The starting design is a 77-residue helical minibinder against a bacterial rubrerythrin diiron-binding domain-containing protein.

Target: MMPDHNIVDQLSIAYKTEISGYFFYNTAAIMVGDDKGKNIFSHLAKEELDHIRVISRIADSVKNGMGWIGYEEALREGVASQKGLPIFQGENDLIKRLEKNQTDVNAVAIAIENEESAVDFYSRLLKEAKTPVEKVVLTNFLEMEKGHLKILRWEAESLGKTGFWCGDMEYSVEKERE

Starting binder: MVFTEAHVQAFLHNASSENPMTDEEVYQMLTSGAEEASTEDVRTRLRILRAYKERKPKASAVIDAAIRELEAELARR

All structures and binding changes here are computed, not measured.

The binder sits with M1, F3, H7, A10, F11 and M29 gathered around target F23. Its N14 hydrogen-bonds to target Y22, its E25 forms a salt bridge with target R53, and its second helix follows the target loop running from V79 to Q89. Each variant is compared with its parent, the best design so far, and mutations are always in the binder.

## Variant 1: G33D

G33, in helix 2, has no consistent contact with the target. Taken alone, G33D may well bind more tightly than the parent in the model, and it is carried forward. D33 hydrogen-bonds to target Q89, and binder N19 gains a hydrogen bond to target R53. The carboxylate probably offers the target loop a polar partner that glycine cannot.

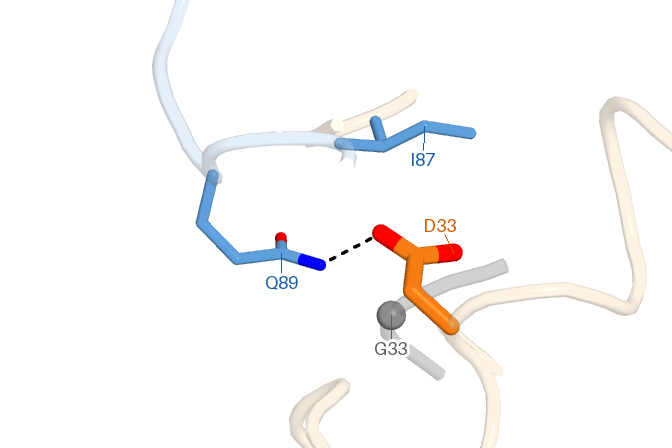
G33D beside target I87 and Q89, with the old side chain gray, the new one orange and target residues blue. These views use one predicted model apiece and draw its polar contacts as dashes; some don't hold up in repeat predictions, and the text doesn't count them.

## Variant 2: Q28R

In this parent, Q28 on helix 2 only grazes target S81 and Q82. By the model's reckoning, Q28R binds about as well as the parent, which stays. R28 rests against target V79 and Q82, but binder E25 loses V79, so the changes may cancel.

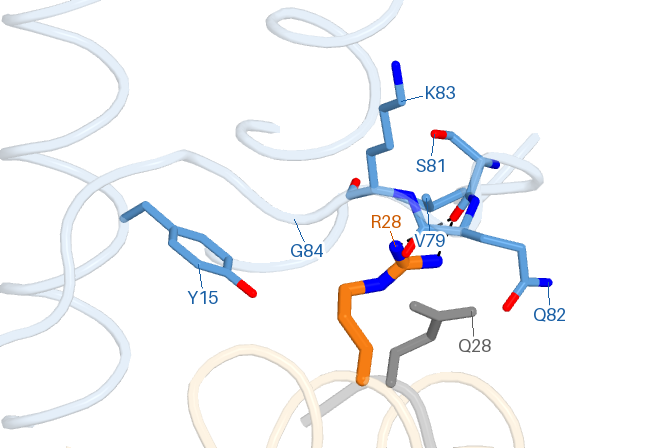
Q28R near target Y15, V79, S81 and Q82.

## Variant 3: H13F/Q28R/V62A

Q28R is joined by mutations at H13, which lies against target N26 and I30 from helix 1, and V62, which is off the interface in helix 4. In this model, the trio appears to leave the binder far worse at binding. The pose shifts, none of the new residues holds a contact, and binder A10 leaves target F23. Q28R is neutral alone, so suspicion falls on the other two or the combination.

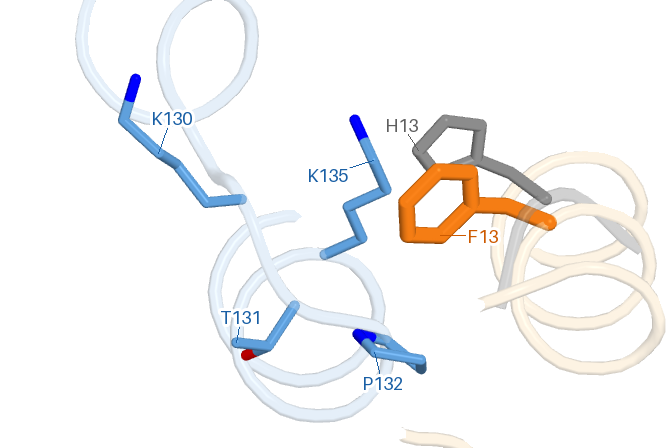
H13F near target K130, T131, P132 and K135, with the parent overlaid on the variant's pose.

## Variant 4: A61S

A61, in helix 4, makes no lasting target contact. The A61S mutation is predicted to spare affinity, and the parent stays. Serine finds no partner either, which probably explains the tie, although binder N19 loses its hydrogen bond to target R53.

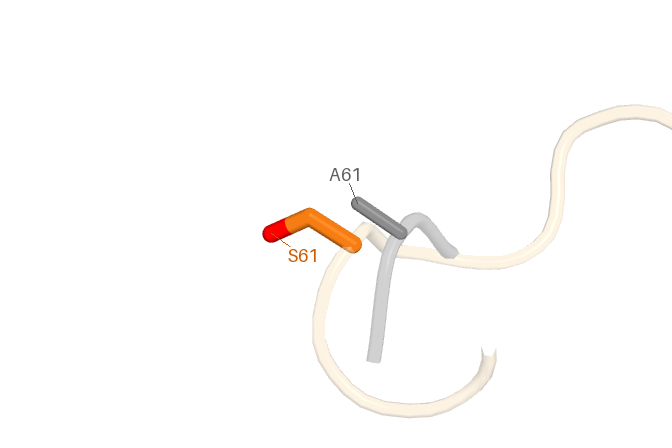
A61S, with no target residue close enough to draw.

## Variant 5: H13F/Q28R/R68A

H13 covers target N26 and I30, Q28 brushes the target loop, and R68 in helix 4 has no target partner. The predicted consequence is greatly weakened binding. The model cannot place this variant reliably. Both variants containing H13F do badly, suggesting that phenylalanine suits this partly polar patch poorly, though it is never tested alone.

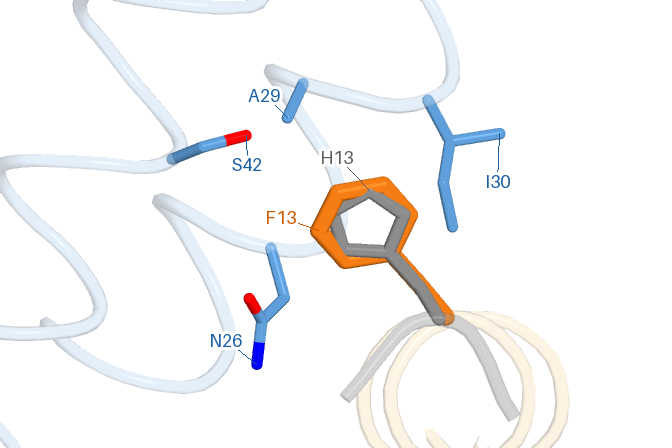
H13F with target N26, A29, I30 and S42.

## Variant 6: A10M/H13K/N14G

Along helix 1, A10 touches target F23, H13 meets target N26 and I30, and N14 hydrogen-bonds to target Y22. Taken together, these mutations may well loosen predicted binding. M10 reaches target F23 and T27, but K13 holds no contact and G14 merely skims target N26. Losing the H13 and N14 interactions plausibly outweighs the added packing, and glycine may also destabilize the helix.

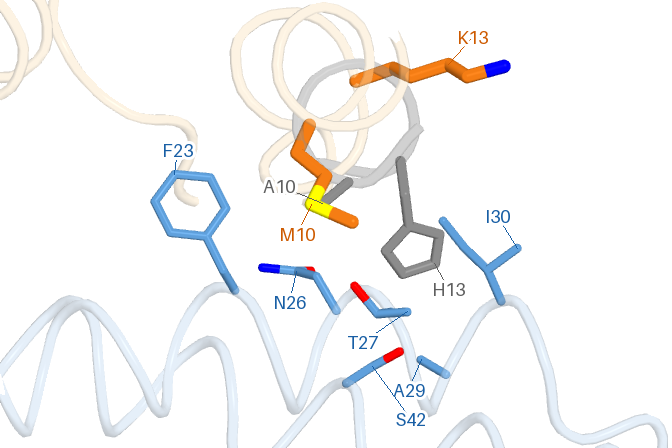
A10M and H13K facing target F23, N26, T27 and I30.

## Variant 7: F3Y/A6V/M29L

F3, in the N-terminal loop, touches target F23, and M29 in helix 2 touches target I19 and F23. A6 in helix 1 grazes target T27, I95 and E99. The model rates this variant a much weaker binder than the parent. With no dependable pose, contacts cannot explain why, but an added hydroxyl and branched side chains might crowd the cluster around target F23.

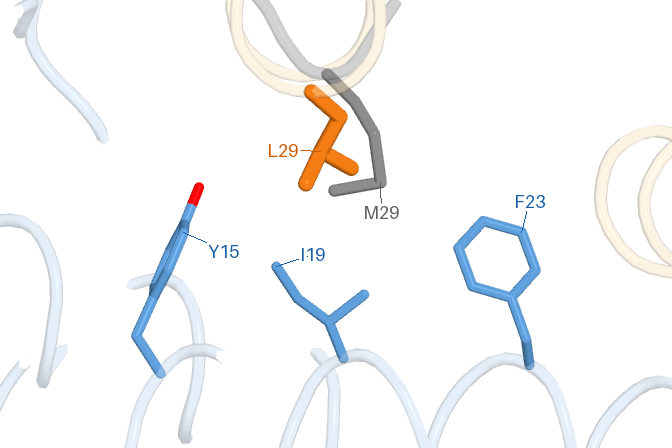
M29L with target Y15, I19 and F23.

## Variant 8: A10P

A10 sits within helix 1, against target F23. In this model, A10P appears to make binding worse. The binder docks differently, with P10 against target V136, T139 and N140. Proline lacks the backbone NH that a helix needs, so it probably distorts the original binding face.

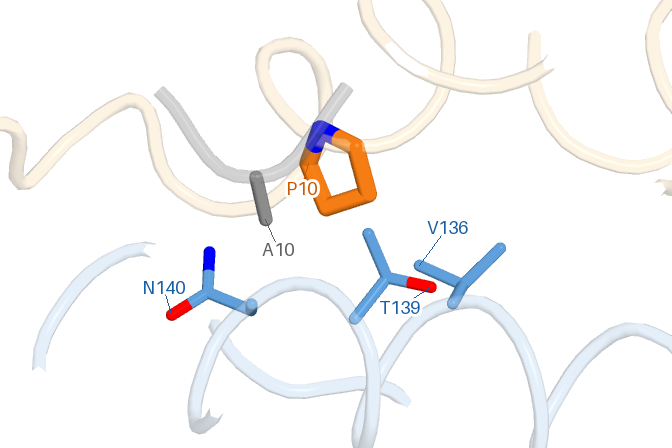
A10P near target V136, T139 and N140, with the parent overlaid on the variant's pose.

## Variant 9: F11Y

F11, also in helix 1, presses against target F23. The F11Y mutation severely compromises predicted affinity. No trustworthy pose emerges. Only a hydroxyl is added, so the likely problem is a lack of room, or of a hydrogen-bond partner, in a hydrophobic spot.

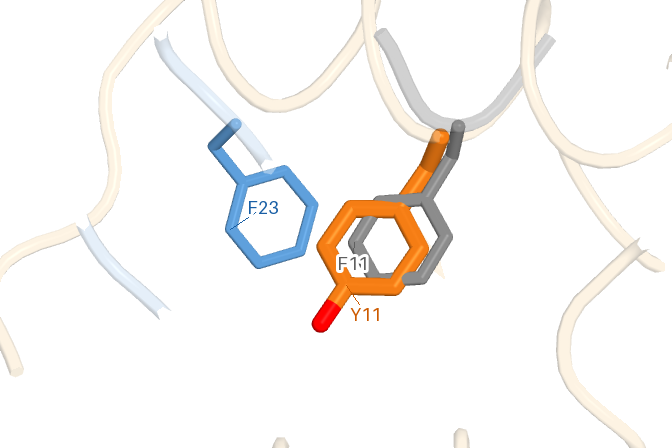
F11Y beside target F23.

## Variant 10: A6I/Q9W/D41Y

In helix 1, A6 lightly touches target T27, I95 and E99, and Q9 grazes target I30. D41 in helix 3 has no regular contact. The computed consequence is weakened binding. I6 just reaches target T27, Y41 just reaches target Q89, and W9 finds no partner. The pose shifts and binder M1 loses target I19 and F23, so extra bulk may be unseating the N-terminal end.

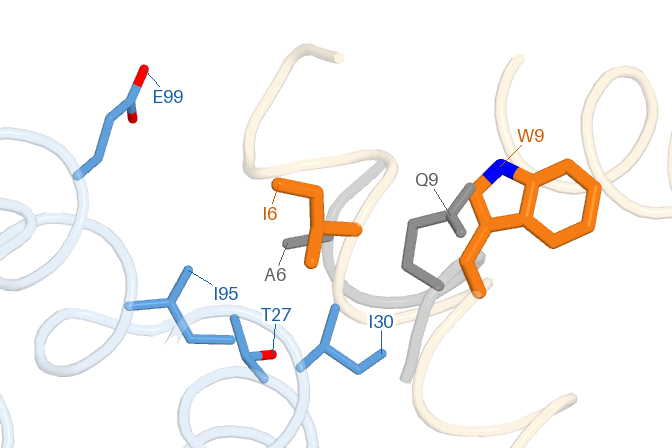
A6I and Q9W with target T27, I30, I95 and E99.

## Variant 11: A6R/E25D/Q28Y

A6 and Q28 make only glancing contacts, whereas E25 in helix 2 pairs with target R53 and touches target V79. As a set, these mutations may well make modelled binding far less tight. The placement is too uncertain to read contacts from. The shorter aspartate might miss R53, but either larger side chain could also be responsible.

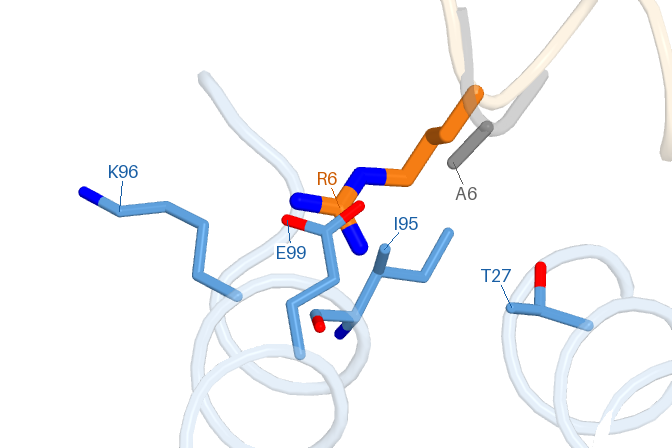
A6R near target T27, I95, K96 and E99, with the variant overlaid on the parent's pose.

## Variant 12: Q9R/Q28R/A61S

Q9 skims target I30, Q28 skims target S81 and Q82, and A61 is off the interface. By the model's reckoning, this variant is a stronger binder, and it becomes the parent.

R28 now forms a salt bridge with target D60, hydrogen-bonds to the backbone of target A80, and lies along V79 and Q82. R9 only brushes target I30 and E99, and S61 has no partner. Binder F3, E24 and Y27 gain packing against target I87, A80 and S81, respectively. R28 looks like the explanation, but Q28R and A61S are each neutral alone, so the gain may come from Q9R or the combination.

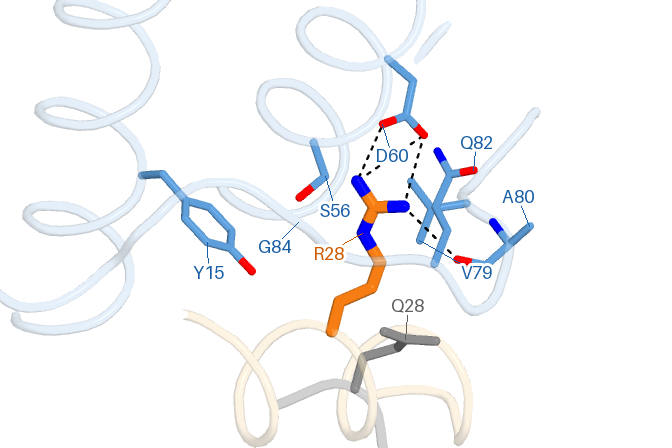
Q28R with target D60, V79, A80 and Q82.

## Variant 13: A6G/Y27W/E69R

In the new parent, Y27 in helix 2 rests on target S81 and Q82, and E69 in helix 4 forms a salt bridge with target K83. A6 still grazes target T27, I95 and E99. In this model, the mutations appear to leave binding far worse. Neither W27 nor R69 keeps a contact, and G6 remains marginal. Reversing the charge beside K83 and enlarging the ring could both loosen the hold on the target loop.

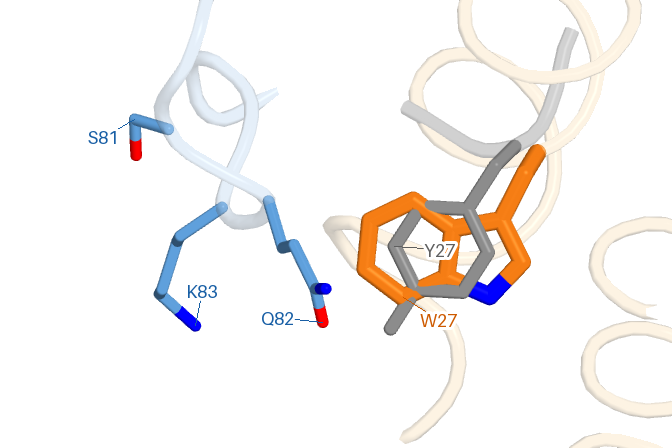
Y27W beside target S81, Q82 and K83.

## Variant 14: F3W/E24D/R28W

F3 touches target F23 and I87, E24 in helix 2 touches target A80 and S81, and R28 pairs with target D60. These mutations sharply reduce predicted affinity. W3 keeps F23 but loses I87, D24 falls out of contact, and W28 lies on the target loop without the salt bridge. Larger rings seem a poor exchange for charge and reach, though no mutation is isolated.

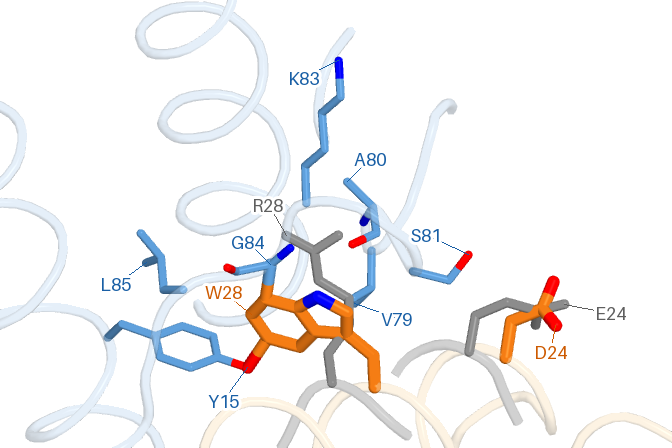
R28W and E24D near target V79, A80, S81 and K83.

## Variant 15: F3M/F11Y/M21Y

F3 and F11 both contact target F23, while M21, in the loop before helix 2, sits against target Y22 and L49. The expected consequence is much weaker binding. The model settles on no reliable pose. F11Y is very damaging alone in the earlier parent and may be sufficient here, so little can be inferred about the other two.

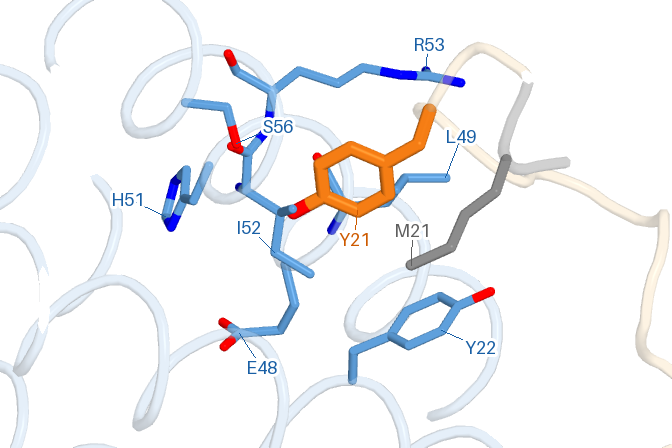
M21Y near target Y22, L49 and R53, with the variant overlaid on the parent's pose.

## Variant 16: E18D/K56H/V62A

E18 and K56 are loop residues without stable target contacts, and V62 now rests against target S81. Taken together, these mutations may well tighten predicted binding, and all three are kept. D18 and H56 stay off the interface, A62 only grazes S81, and binder T31 loses a backbone hydrogen bond to target K83. The contacts do not explain this gain.

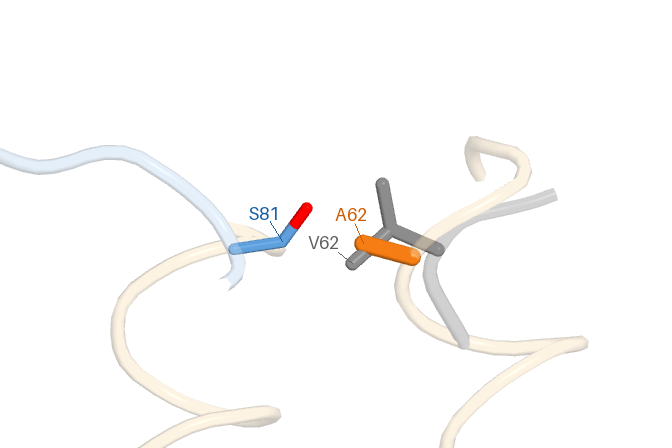
V62A beside target S81.

## The resulting design

The best design overall is Q9R/E18D/Q28R/G33D/K56H/A61S/V62A. It is predicted to bind far better than the start, with a confidently modelled interface.

Final binder: MVFTEAHVRAFLHNASSDNPMTDEEVYRMLTSDAEEASTEDVRTRLRILRAYKERHPKASSAIDAAIRELEAELARR

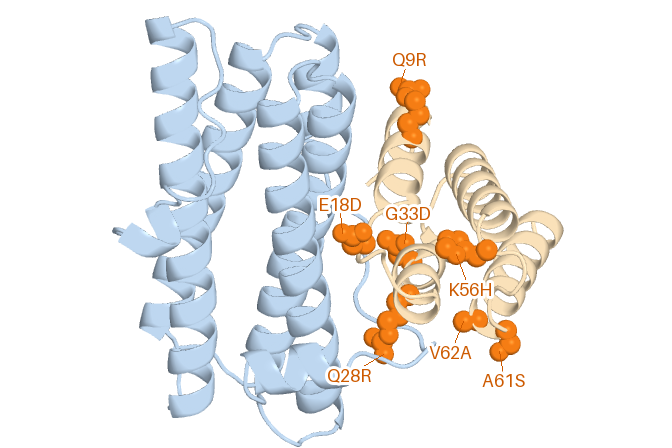
The final complex, with the target pale blue, the binder pale orange and side chains that differ from the start as orange spheres.

The predictions favor a closely fitted, mostly nonpolar cluster around target F23, built from binder M1, F3, H7, A10, F11 and M29. Beside it, they favor keeping H13 against target N26 and I30, N14 as a hydrogen-bond partner for target Y22, and hydrophobic M21 against target Y22 and L49.

Around that core they favor complementary charges: binder E25 with target R53, binder R28 with target D60, and binder E69 with target K83. The target loop is held by packing from binder E24 and Y27, and by hydrogen bonds to its backbone from binder R28, S32 and D33, with D33 now bonding to target I87. G33D is the only mutation that improves predicted binding when tested alone, while R28's salt bridge depends on context.

The clearest things to avoid are tyrosine at binder position 11 and proline at 10. On the less direct evidence of combined mutations, the predictions also disfavor replacing H13, enlarging F3 or Y27, shortening E24 or E25, and reversing the charge of E69.